Q: The target is a rubrerythrin diiron-binding domain-containing protein from Clostridium, or possibly one domain of it: MDNLKAEVRKSFRTEMFAFGLYTVLGKQYKNFKPNFGEHLQEAGKQEHMHGRIFKHFYQKQYNIELKEEKVCIAVGKCVGHMLRPMPLNKKLKMISDNEAKVSVEIEKKIAEGGNKDYIKALKRILPDEIAHSKIYSEAFEAK

The starting design is a 65-residue minibinder: SLFANAVANLDPDNPEDKEAVELVKAFSKDDQKEFDELVKNFPKDPDKVFDLVKEALKRMKKKKQ

Modelled complex:
Amino acid sequence: MDNLKAEVRKSFRTEMFAFGLYTVLGKQYKNFKPNFGEHLQEAGKQEHMHGRIFKHFYQKQYNIELKEEKVCIAVGKCVGHMLRPMPLNKKLKMISDNEAKVSVEIEKKIAEGGNKDYIKALKRILPDEIAHSKIYSEAFEAK
Amino acid sequence: SLFANAVANLDPDNPEDKEAVELVKAFSKDDQKEFDELVKNFPKDPDKVFDLVKEALKRMKKKKQ
Repeated sequence: MDNLKAEVRKSFRTEMFAFGLYTVLGKQYKNFKPNFGEHLQEAGKQEHMHGRIFKHFYQKQYNIELKEEKVCIAVGKCVGHMLRPMPLNKKLKMISDNEAKVSVEIEKKIAEGGNKDYIKALKRILPDEIAHSKIYSEAFEAK
Repeated sequence: SLFANAVANLDPDNPEDKEAVELVKAFSKDDQKEFDELVKNFPKDPDKVFDLVKEALKRMKKKKQ
């Protein structure tokens, strides 16, 4: 029980961070390839929606308001600016690898079962996280 | 340093950068060093970054009061 509460809050914070990060990267790399910047910003919007899903679950399940949304988004934006000199291929590889790790953990949690509403949320989120894990290969290895 | 890159690339007059500018201003020298280490290899555990930021913003908020 205590582990799920902390896990959901961490997931919420991480998704809001990812929204901020993808937003900044999408602007920085607007001209890298046709629609690439828009693709990153769309991935960011999906992360924002995931964060809102975790926020809703947390507040309903524990009757506690999560107020950290704006600060977590700001952290993501700050990291995006801090990493500007890092080559795109390197940082996109790191991001996609992290998204792949997250996808594997979500699959594991779904298979383990537990709180029905939480599992439903994970099933909704999983396809988007898998798609995000492929952004590097689509940008640098697809052809 | 990575922190210096954030300072160089943020526009304090751009409303989209407002929260990030406030975050950057809240950091002490020790916070900056710790943040650089956490981001240096891309944050594998973003909770440590969030905790550092949360404490820095609390300190800044107390200073304003």

What is the site like?

A: It is mostly helical. Target Phe17, Val75, Cys78, Val79 and Met82 form a nonpolar surface, bordered by the positively charged Arg9, Lys10, Arg13, Lys27 and Lys77. All structures and outcomes here come from a structural model, so they are plausible predictions that no measurement has confirmed. Each design makes changes to the binder that is best so far, called the reference, which at first is the starting design.

Q: What do p.Asn5Pro in helix 1 and p.Phe50Lys in helix 4 do?

A: The design is predicted to bind worse. In the reference, Asn5 hydrogen-bonds to the backbone of target Met82, and Phe50 lies against target Arg13, Phe17, Cys72 and Val75. The variant cannot be placed reliably. Proline may disturb the helix, and lysine probably suits that largely nonpolar patch poorly.

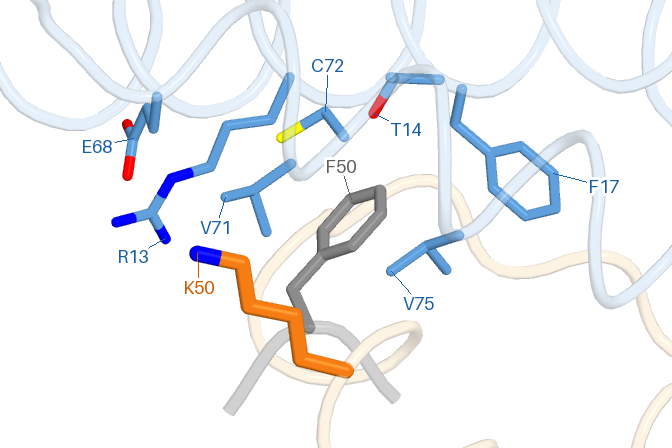
The change p.Phe50Lys is shown with the old side chain gray, the new one orange, and target residues including Arg13, Phe17 and Val75 blue. Here and below, any dashes link polar atoms that lie close in one sampled model; the discussion ignores those that don't recur across predictions.

Q: What about p.Asn9His, p.Leu10Glu, p.Glu19Asp and p.Asp45Trp?

A: The predicted effect is negative. Binder Asn9 and Leu10 originally rest on target His81, while Glu19 and Asp45 only graze the target. The new binding mode is uncertain. Charging the loop at position 10 may cost a nonpolar contact, but no single change can be blamed.

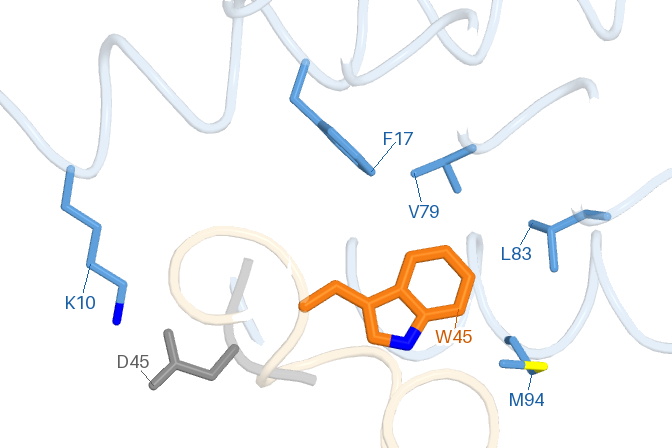
The change p.Asp45Trp is shown with target Lys10, Phe17 and Leu83.

Q: And p.Ala6Asp, p.Ala20Ile, p.Phe35Tyr and p.Asp47Glu?

A: This set is disfavored by the calculation, which yields no dependable complex. Binder Ala6 and Phe35 both touch target Met82 in the reference, so a carboxylate and a hydroxyl there might give up water without finding polar partners.

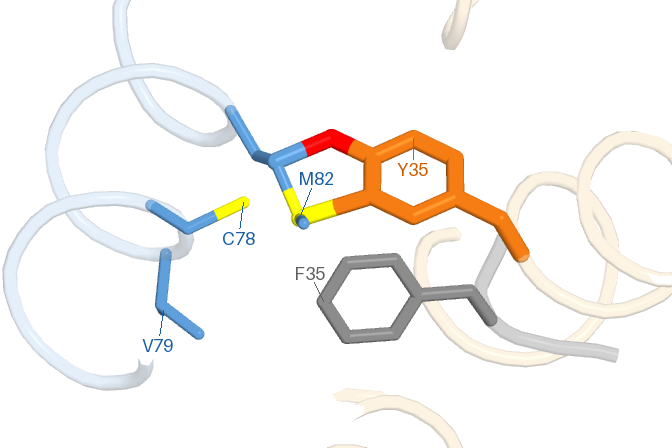
The change p.Phe35Tyr appears with target Cys78, Val79 and Met82.

Q: How do p.Ala6Leu in helix 1 and p.Leu23Ile in helix 2 fare?

A: The design is predicted to bind far better and becomes the reference. Where Ala6 reaches only target Met82, Leu6 spans target Cys78, His81 and Met82. Ile23 keeps target Cys78 and trades target Val75 for Ala74. Binder Asn9 gains a hydrogen bond to the backbone of target His81, though some packing is lost elsewhere. Leucine plausibly fills space that alanine leaves empty, but the credit belongs to the pair.

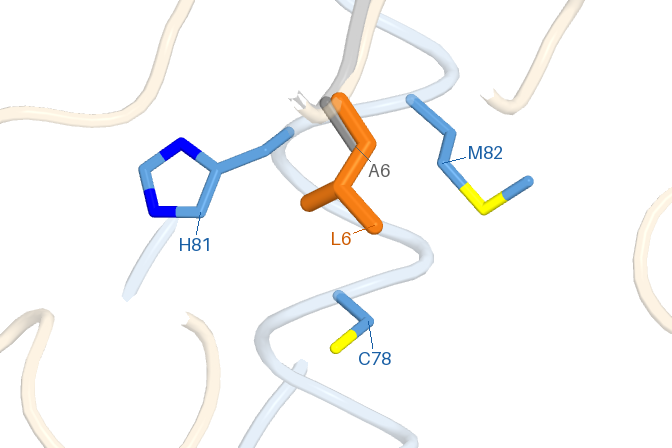
The change p.Ala6Leu is shown with target Cys78, His81 and Met82.

Q: What happens with p.Asn9Gln and p.Ala20Asp?

A: They give a much poorer predicted binder, with no trustworthy placement. The longer glutamine may miss the hydrogen bond that Asn9 makes to target His81. Aspartate in helix 2 would put a charge where Ala20 brushes target Cys78.

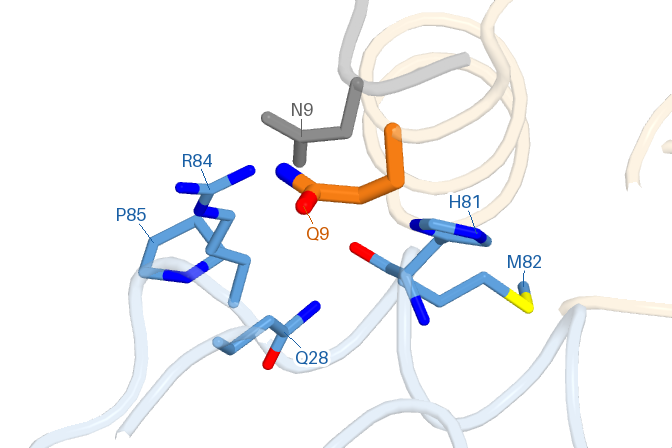
The change p.Asn9Gln is laid onto the reference pose, with target His81, Met82 and Arg84.

Q: What about p.Phe3Val, p.Glu16Gln, p.Ala20Tyr and p.Phe42Val?

A: They are predicted to diminish binding sharply. In the reference, Glu16 pairs with target Lys27 and the loop residue Phe42 leans on target Phe17. Valine may be too short to replace that ring, and tyrosine may fit poorly at position 20, but the new geometry is too uncertain to tell.

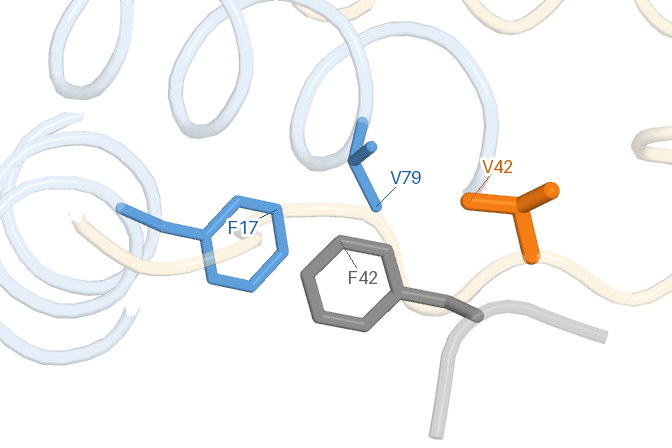
The change p.Phe42Val is laid onto the reference pose, with target Phe17 and Val79.

Q: And p.Asn9Ser, p.Phe35His, p.Asp47Glu and p.Phe50Pro?

A: The predicted effect is strongly negative, and no clear binding mode emerges. Two phenylalanines that cover nonpolar target surface go at once, and proline probably distorts helix 4. That helix also carries Asp47, which in the reference forms salt bridges with target Lys10 and Arg13.

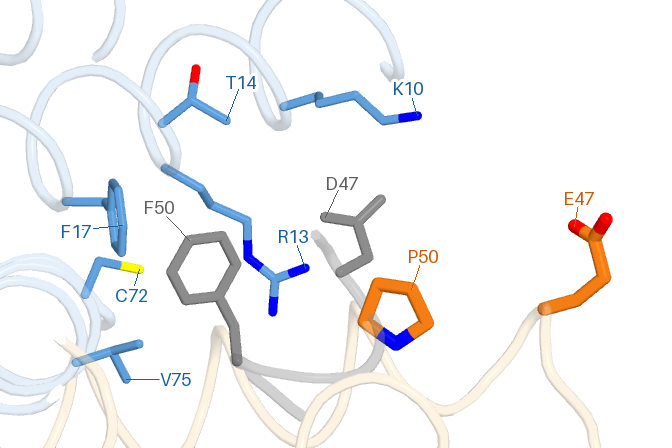
The changes p.Phe50Pro and p.Asp47Glu are laid onto the reference pose, with target Lys10, Arg13 and Phe17.

Q: What comes of p.Leu6Arg, p.Leu10Ala, p.Glu19Phe and p.Ile23Leu?

A: The design is predicted to bind far worse, and the binder shifts on the target. Arg6 gives up leucine's packing, hydrogen-bonds to the backbone of target His81 and sits near target Arg84, which may repel it. Ala10 loses hold of target His81, and Phe19 touches target Cys78 where Glu19 pairs with target Lys77. Binder Leu2 and Asn5 also leave target Met82, and the contacts gained elsewhere apparently do not compensate.

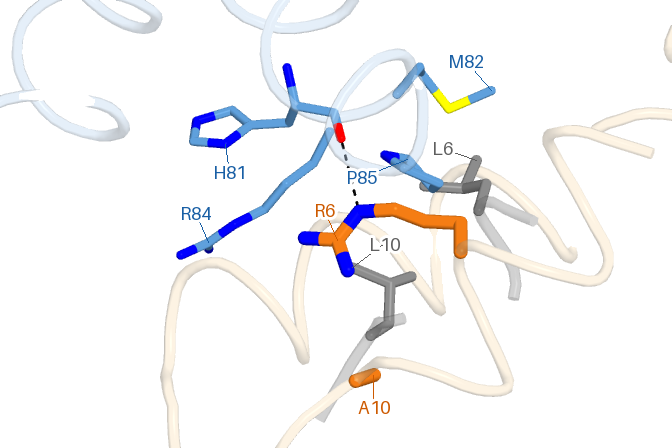
The changes p.Leu6Arg and p.Leu10Ala appear with target His81, Met82 and Arg84, the old binder laid onto the new pose.

Q: How about p.Phe42Met with p.Phe50Met?

A: The pair is heavily disfavored by the calculation and cannot be positioned with confidence. Both original rings contact target Phe17. Methionine is also nonpolar, which suggests that flat, rigid aromatic shape matters at one or both positions.

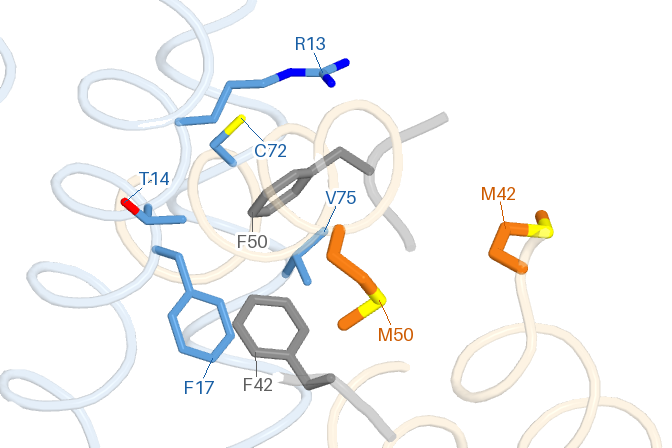
The changes p.Phe50Met and p.Phe42Met are laid onto the reference pose, with target Arg13, Phe17 and Val75.

Q: What do p.Leu6Met and p.Glu16Arg do?

A: They are predicted to diminish binding greatly. Met6 touches the same target residues as leucine. Arg16 loses the salt bridge to target Lys27, though its backbone hydrogen-bonds to target Lys77, and binder Asn9 loses its hydrogen bond to target His81. A positive charge near those lysines may be the trouble, but methionine could also contribute.

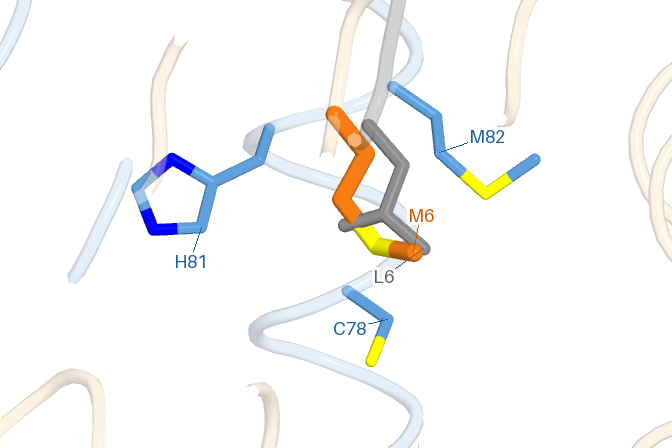
The change p.Leu6Met is shown with target Cys78, His81 and Met82.

Q: And p.Leu10Ser, p.Ala20Gln, p.Asp47Asn and p.Leu57Val?

A: This is a far poorer predicted binder, and its placement is unresolved. Neutral asparagine cannot keep the salt bridges from Asp47 to target Lys10 and Arg13, and serine offers target His81 less surface than leucine does. Either might contribute.

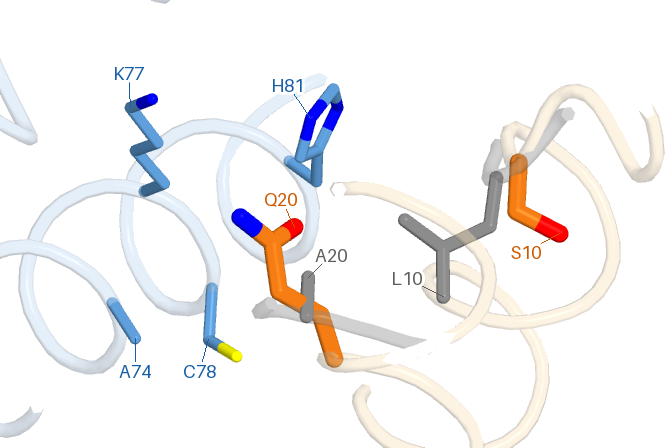
The changes p.Ala20Gln and p.Leu10Ser appear with target Ala74, Lys77, Cys78 and His81.

Q: What about p.Asn5Ile and p.Val49Ile?

A: The design is predicted to bind much worse, with no reliable complex to inspect. Val49 only skims target Val75, whereas Asn5 hydrogen-bonds to the backbone of target Met82. An isoleucine side chain cannot do that, so position 5 is the likelier cause, though neither change is isolated.

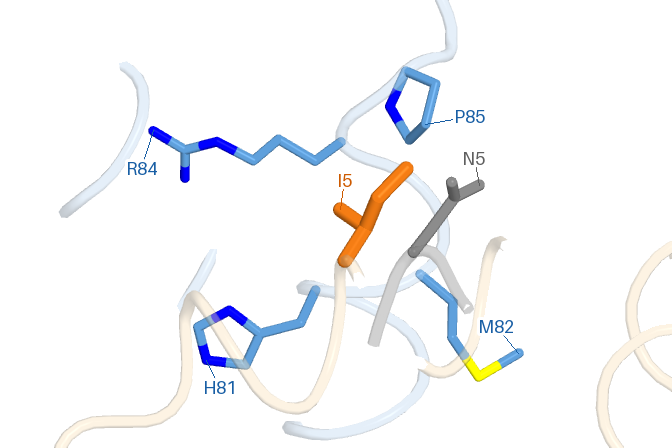
The change p.Asn5Ile is shown with target His81, Met82 and Pro85.

Q: How do p.Phe3Leu, p.Ile23Arg, p.Phe35Tyr and p.Phe50Tyr fare?

A: They are strongly disfavored by the calculation, and the binder's position is left in doubt. Arginine would bring charge to where Ile23 meets target Ala74 and Cys78. The tyrosines keep their rings but add hydroxyls that may lack partners.

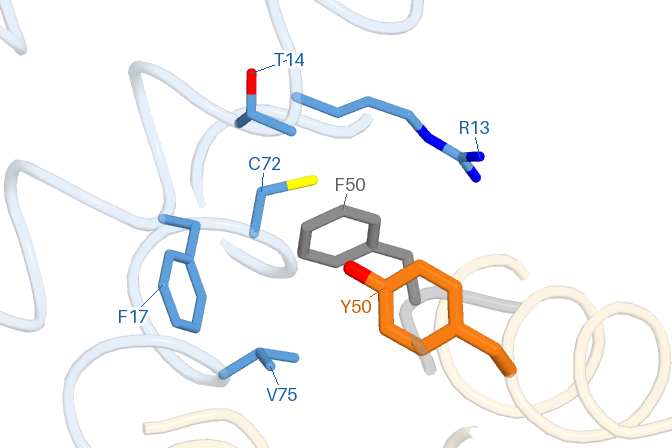
The change p.Phe50Tyr is laid onto the reference pose, with target Arg13, Phe17, Cys72 and Val75.

Q: What does p.Pro46Leu in helix 4 do?

A: It is predicted to boost binding greatly, and this design becomes the reference. Pro46 hardly reaches target Lys10 and Thr14, but Leu46 settles against target Phe17, probably extending the nonpolar cluster of binder Phe42 and Phe50. Binder Val39 regains target Leu83, and binder Asn9 moves its hydrogen bond to target Arg84, while binder Leu10 leaves target His81. Here one change accounts for the gain.

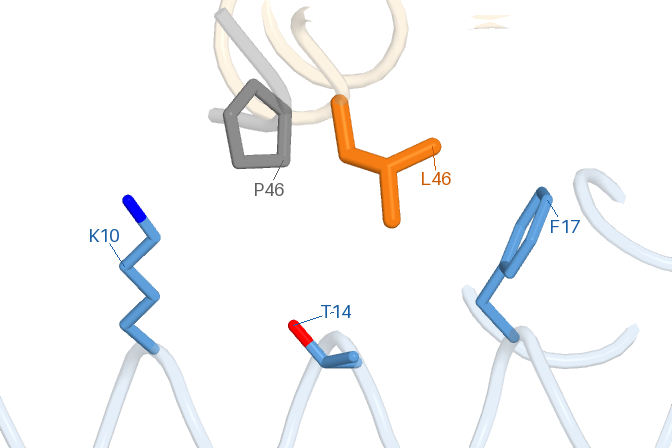
The change p.Pro46Leu appears with target Lys10, Thr14 and Phe17.

Q: And p.Asn14Asp, p.Ala20Met, p.Val49Ile and p.Lys54Glu?

A: The predicted effect is positive, and all four pass into the reference. Ala20 makes only glancing contact, whereas Met20 stretches across target Ala74, Lys77, Cys78 and His81. Lys54 pairs with target Glu68 but lies near the like charges of target Arg9 and Arg13, while Glu54 forms a salt bridge with that Arg9. Asp14 has no lasting contact and Ile49 still only skims target Val75, so positions 20 and 54 are the probable, though unproven, contributors.

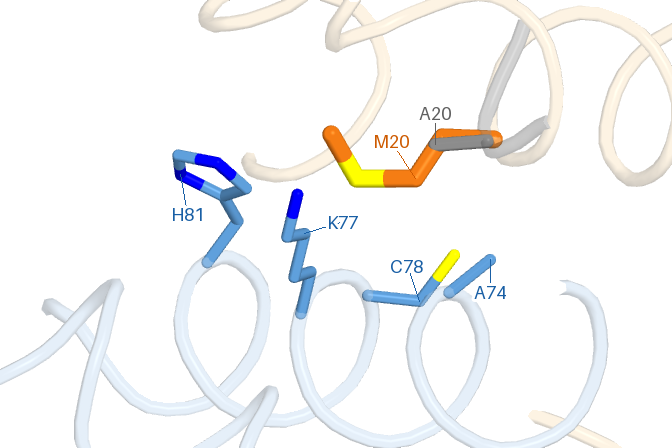
The change p.Ala20Met is shown with target Ala74, Lys77, Cys78 and His81.

Q: What about p.Glu16Asp in helix 2?

A: Predicted binding is about the same, so the reference stays. The shorter aspartate loses the salt bridge to target Lys27 and just brushes target Lys77. That bridge seems to add little, at least while the negative charge remains.

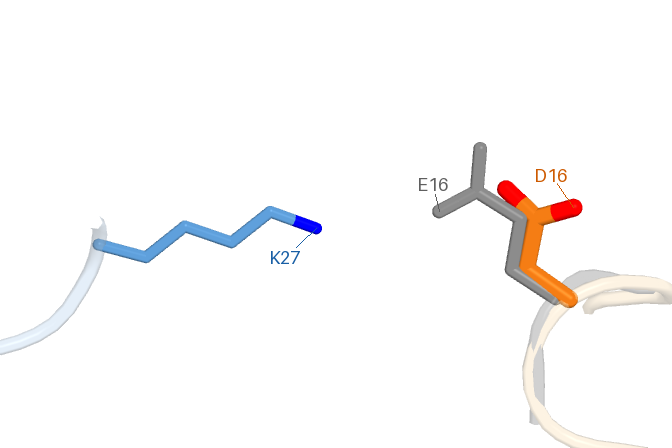
The change p.Glu16Asp appears with target Lys27.

Q: What happens with p.Leu2Pro and p.Glu19Thr?

A: The predicted effect is roughly neutral, and neither is kept. Pro2 touches target Met82 as leucine does, and proline is often tolerated at the start of a helix. Position 19 trades target Lys70 for Val71 and Ala74, apparently an even exchange.

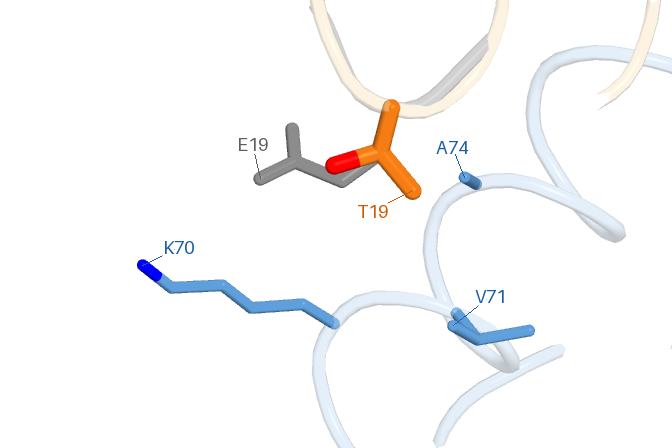
The change p.Glu19Thr is shown with target Lys70, Val71 and Ala74.

Q: And p.Phe35Met in helix 3?

A: It gives a comparable predicted binder and is not carried forward. Met35 keeps target Met82 but loses target Cys78. Binder Phe3 takes up contact with target Met82 as binder Leu6 drops it, and binder Asp51 loses its salt bridge to target Arg13. A flexible nonpolar side chain seems adequate here.

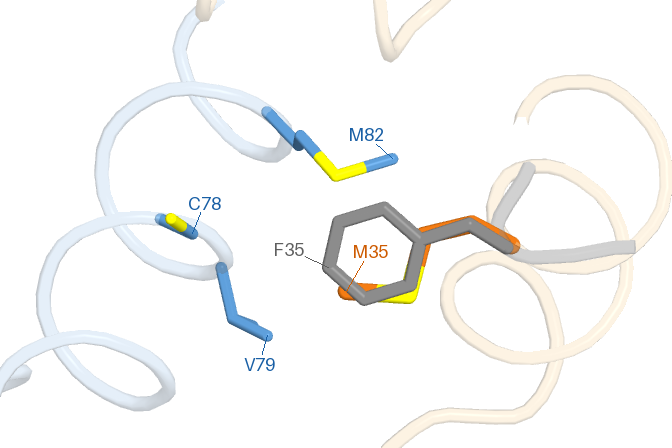
The change p.Phe35Met appears with target Cys78, Val79 and Met82.

Q: How about p.Asp13Asn, p.Met20Leu, p.Ser28Thr and p.Phe42Pro?

A: The design is predicted to bind worse. Phe42 covers target Phe17, Leu21, Val79 and Leu83, and proline holds none of them. Leu20 keeps most of methionine's partners but misses target His81. Loop positions 13 and 28 make no stable contact before or after. The lost packing probably outweighs new salt bridges from binder Asp45 and Glu54 to target Lys10 and Arg13.

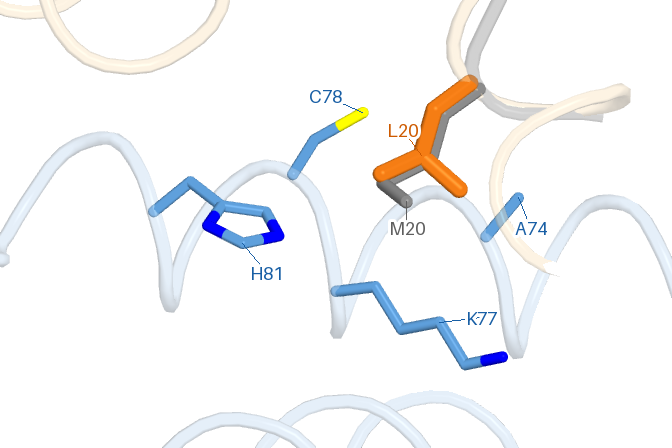
The change p.Met20Leu is shown with target Ala74, Lys77, Cys78 and His81.

Q: Which design is best overall?

A: It is the one carrying p.Ala6Leu, p.Asn14Asp, p.Ala20Met, p.Leu23Ile, p.Pro46Leu, p.Val49Ile and p.Lys54Glu. Its interface is modelled with confidence, and it is predicted to bind far better than the start. Its sequence is: SLFANLVANLDPDDPEDKEMVEIVKAFSKDDQKEFDELVKNFPKDLDKIFDLVEEALKRMKKKKQ

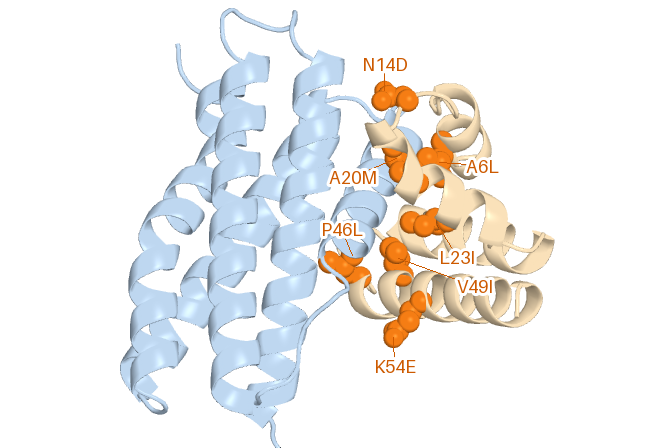
The whole final complex shows the target in pale blue, the binder in pale orange, and side chains that differ from the start as orange spheres.

Q: What does this target want from a binder?

A: The predictions favor nonpolar coverage of two neighboring patches. Around target Ala74, Cys78, His81 and Met82, they favor binder Leu6, Met20 and Ile23, with phenylalanine or methionine at position 35. Around target Phe17, they favor leucine at binder position 46 and phenylalanine at 42 and 50. Every improving design includes a small side chain replaced by a larger nonpolar one, although size alone does not ensure a gain.

At the rim, they favor acidic binder residues at 47, 51 and 54, facing target Lys10, Arg13 and Arg9, and keeping binder Asn5 and Asn9 near target Pro85 and Arg84. Binder positions 2, 16 and 19 allow some variation.

Disfavored designs put charge at binder positions 6, 20, 23 or 50, arginine at 16, or proline at 5 or 50, or otherwise replace Phe42 or Phe50. Those changes all come in combinations, so each is a likely liability rather than an established one.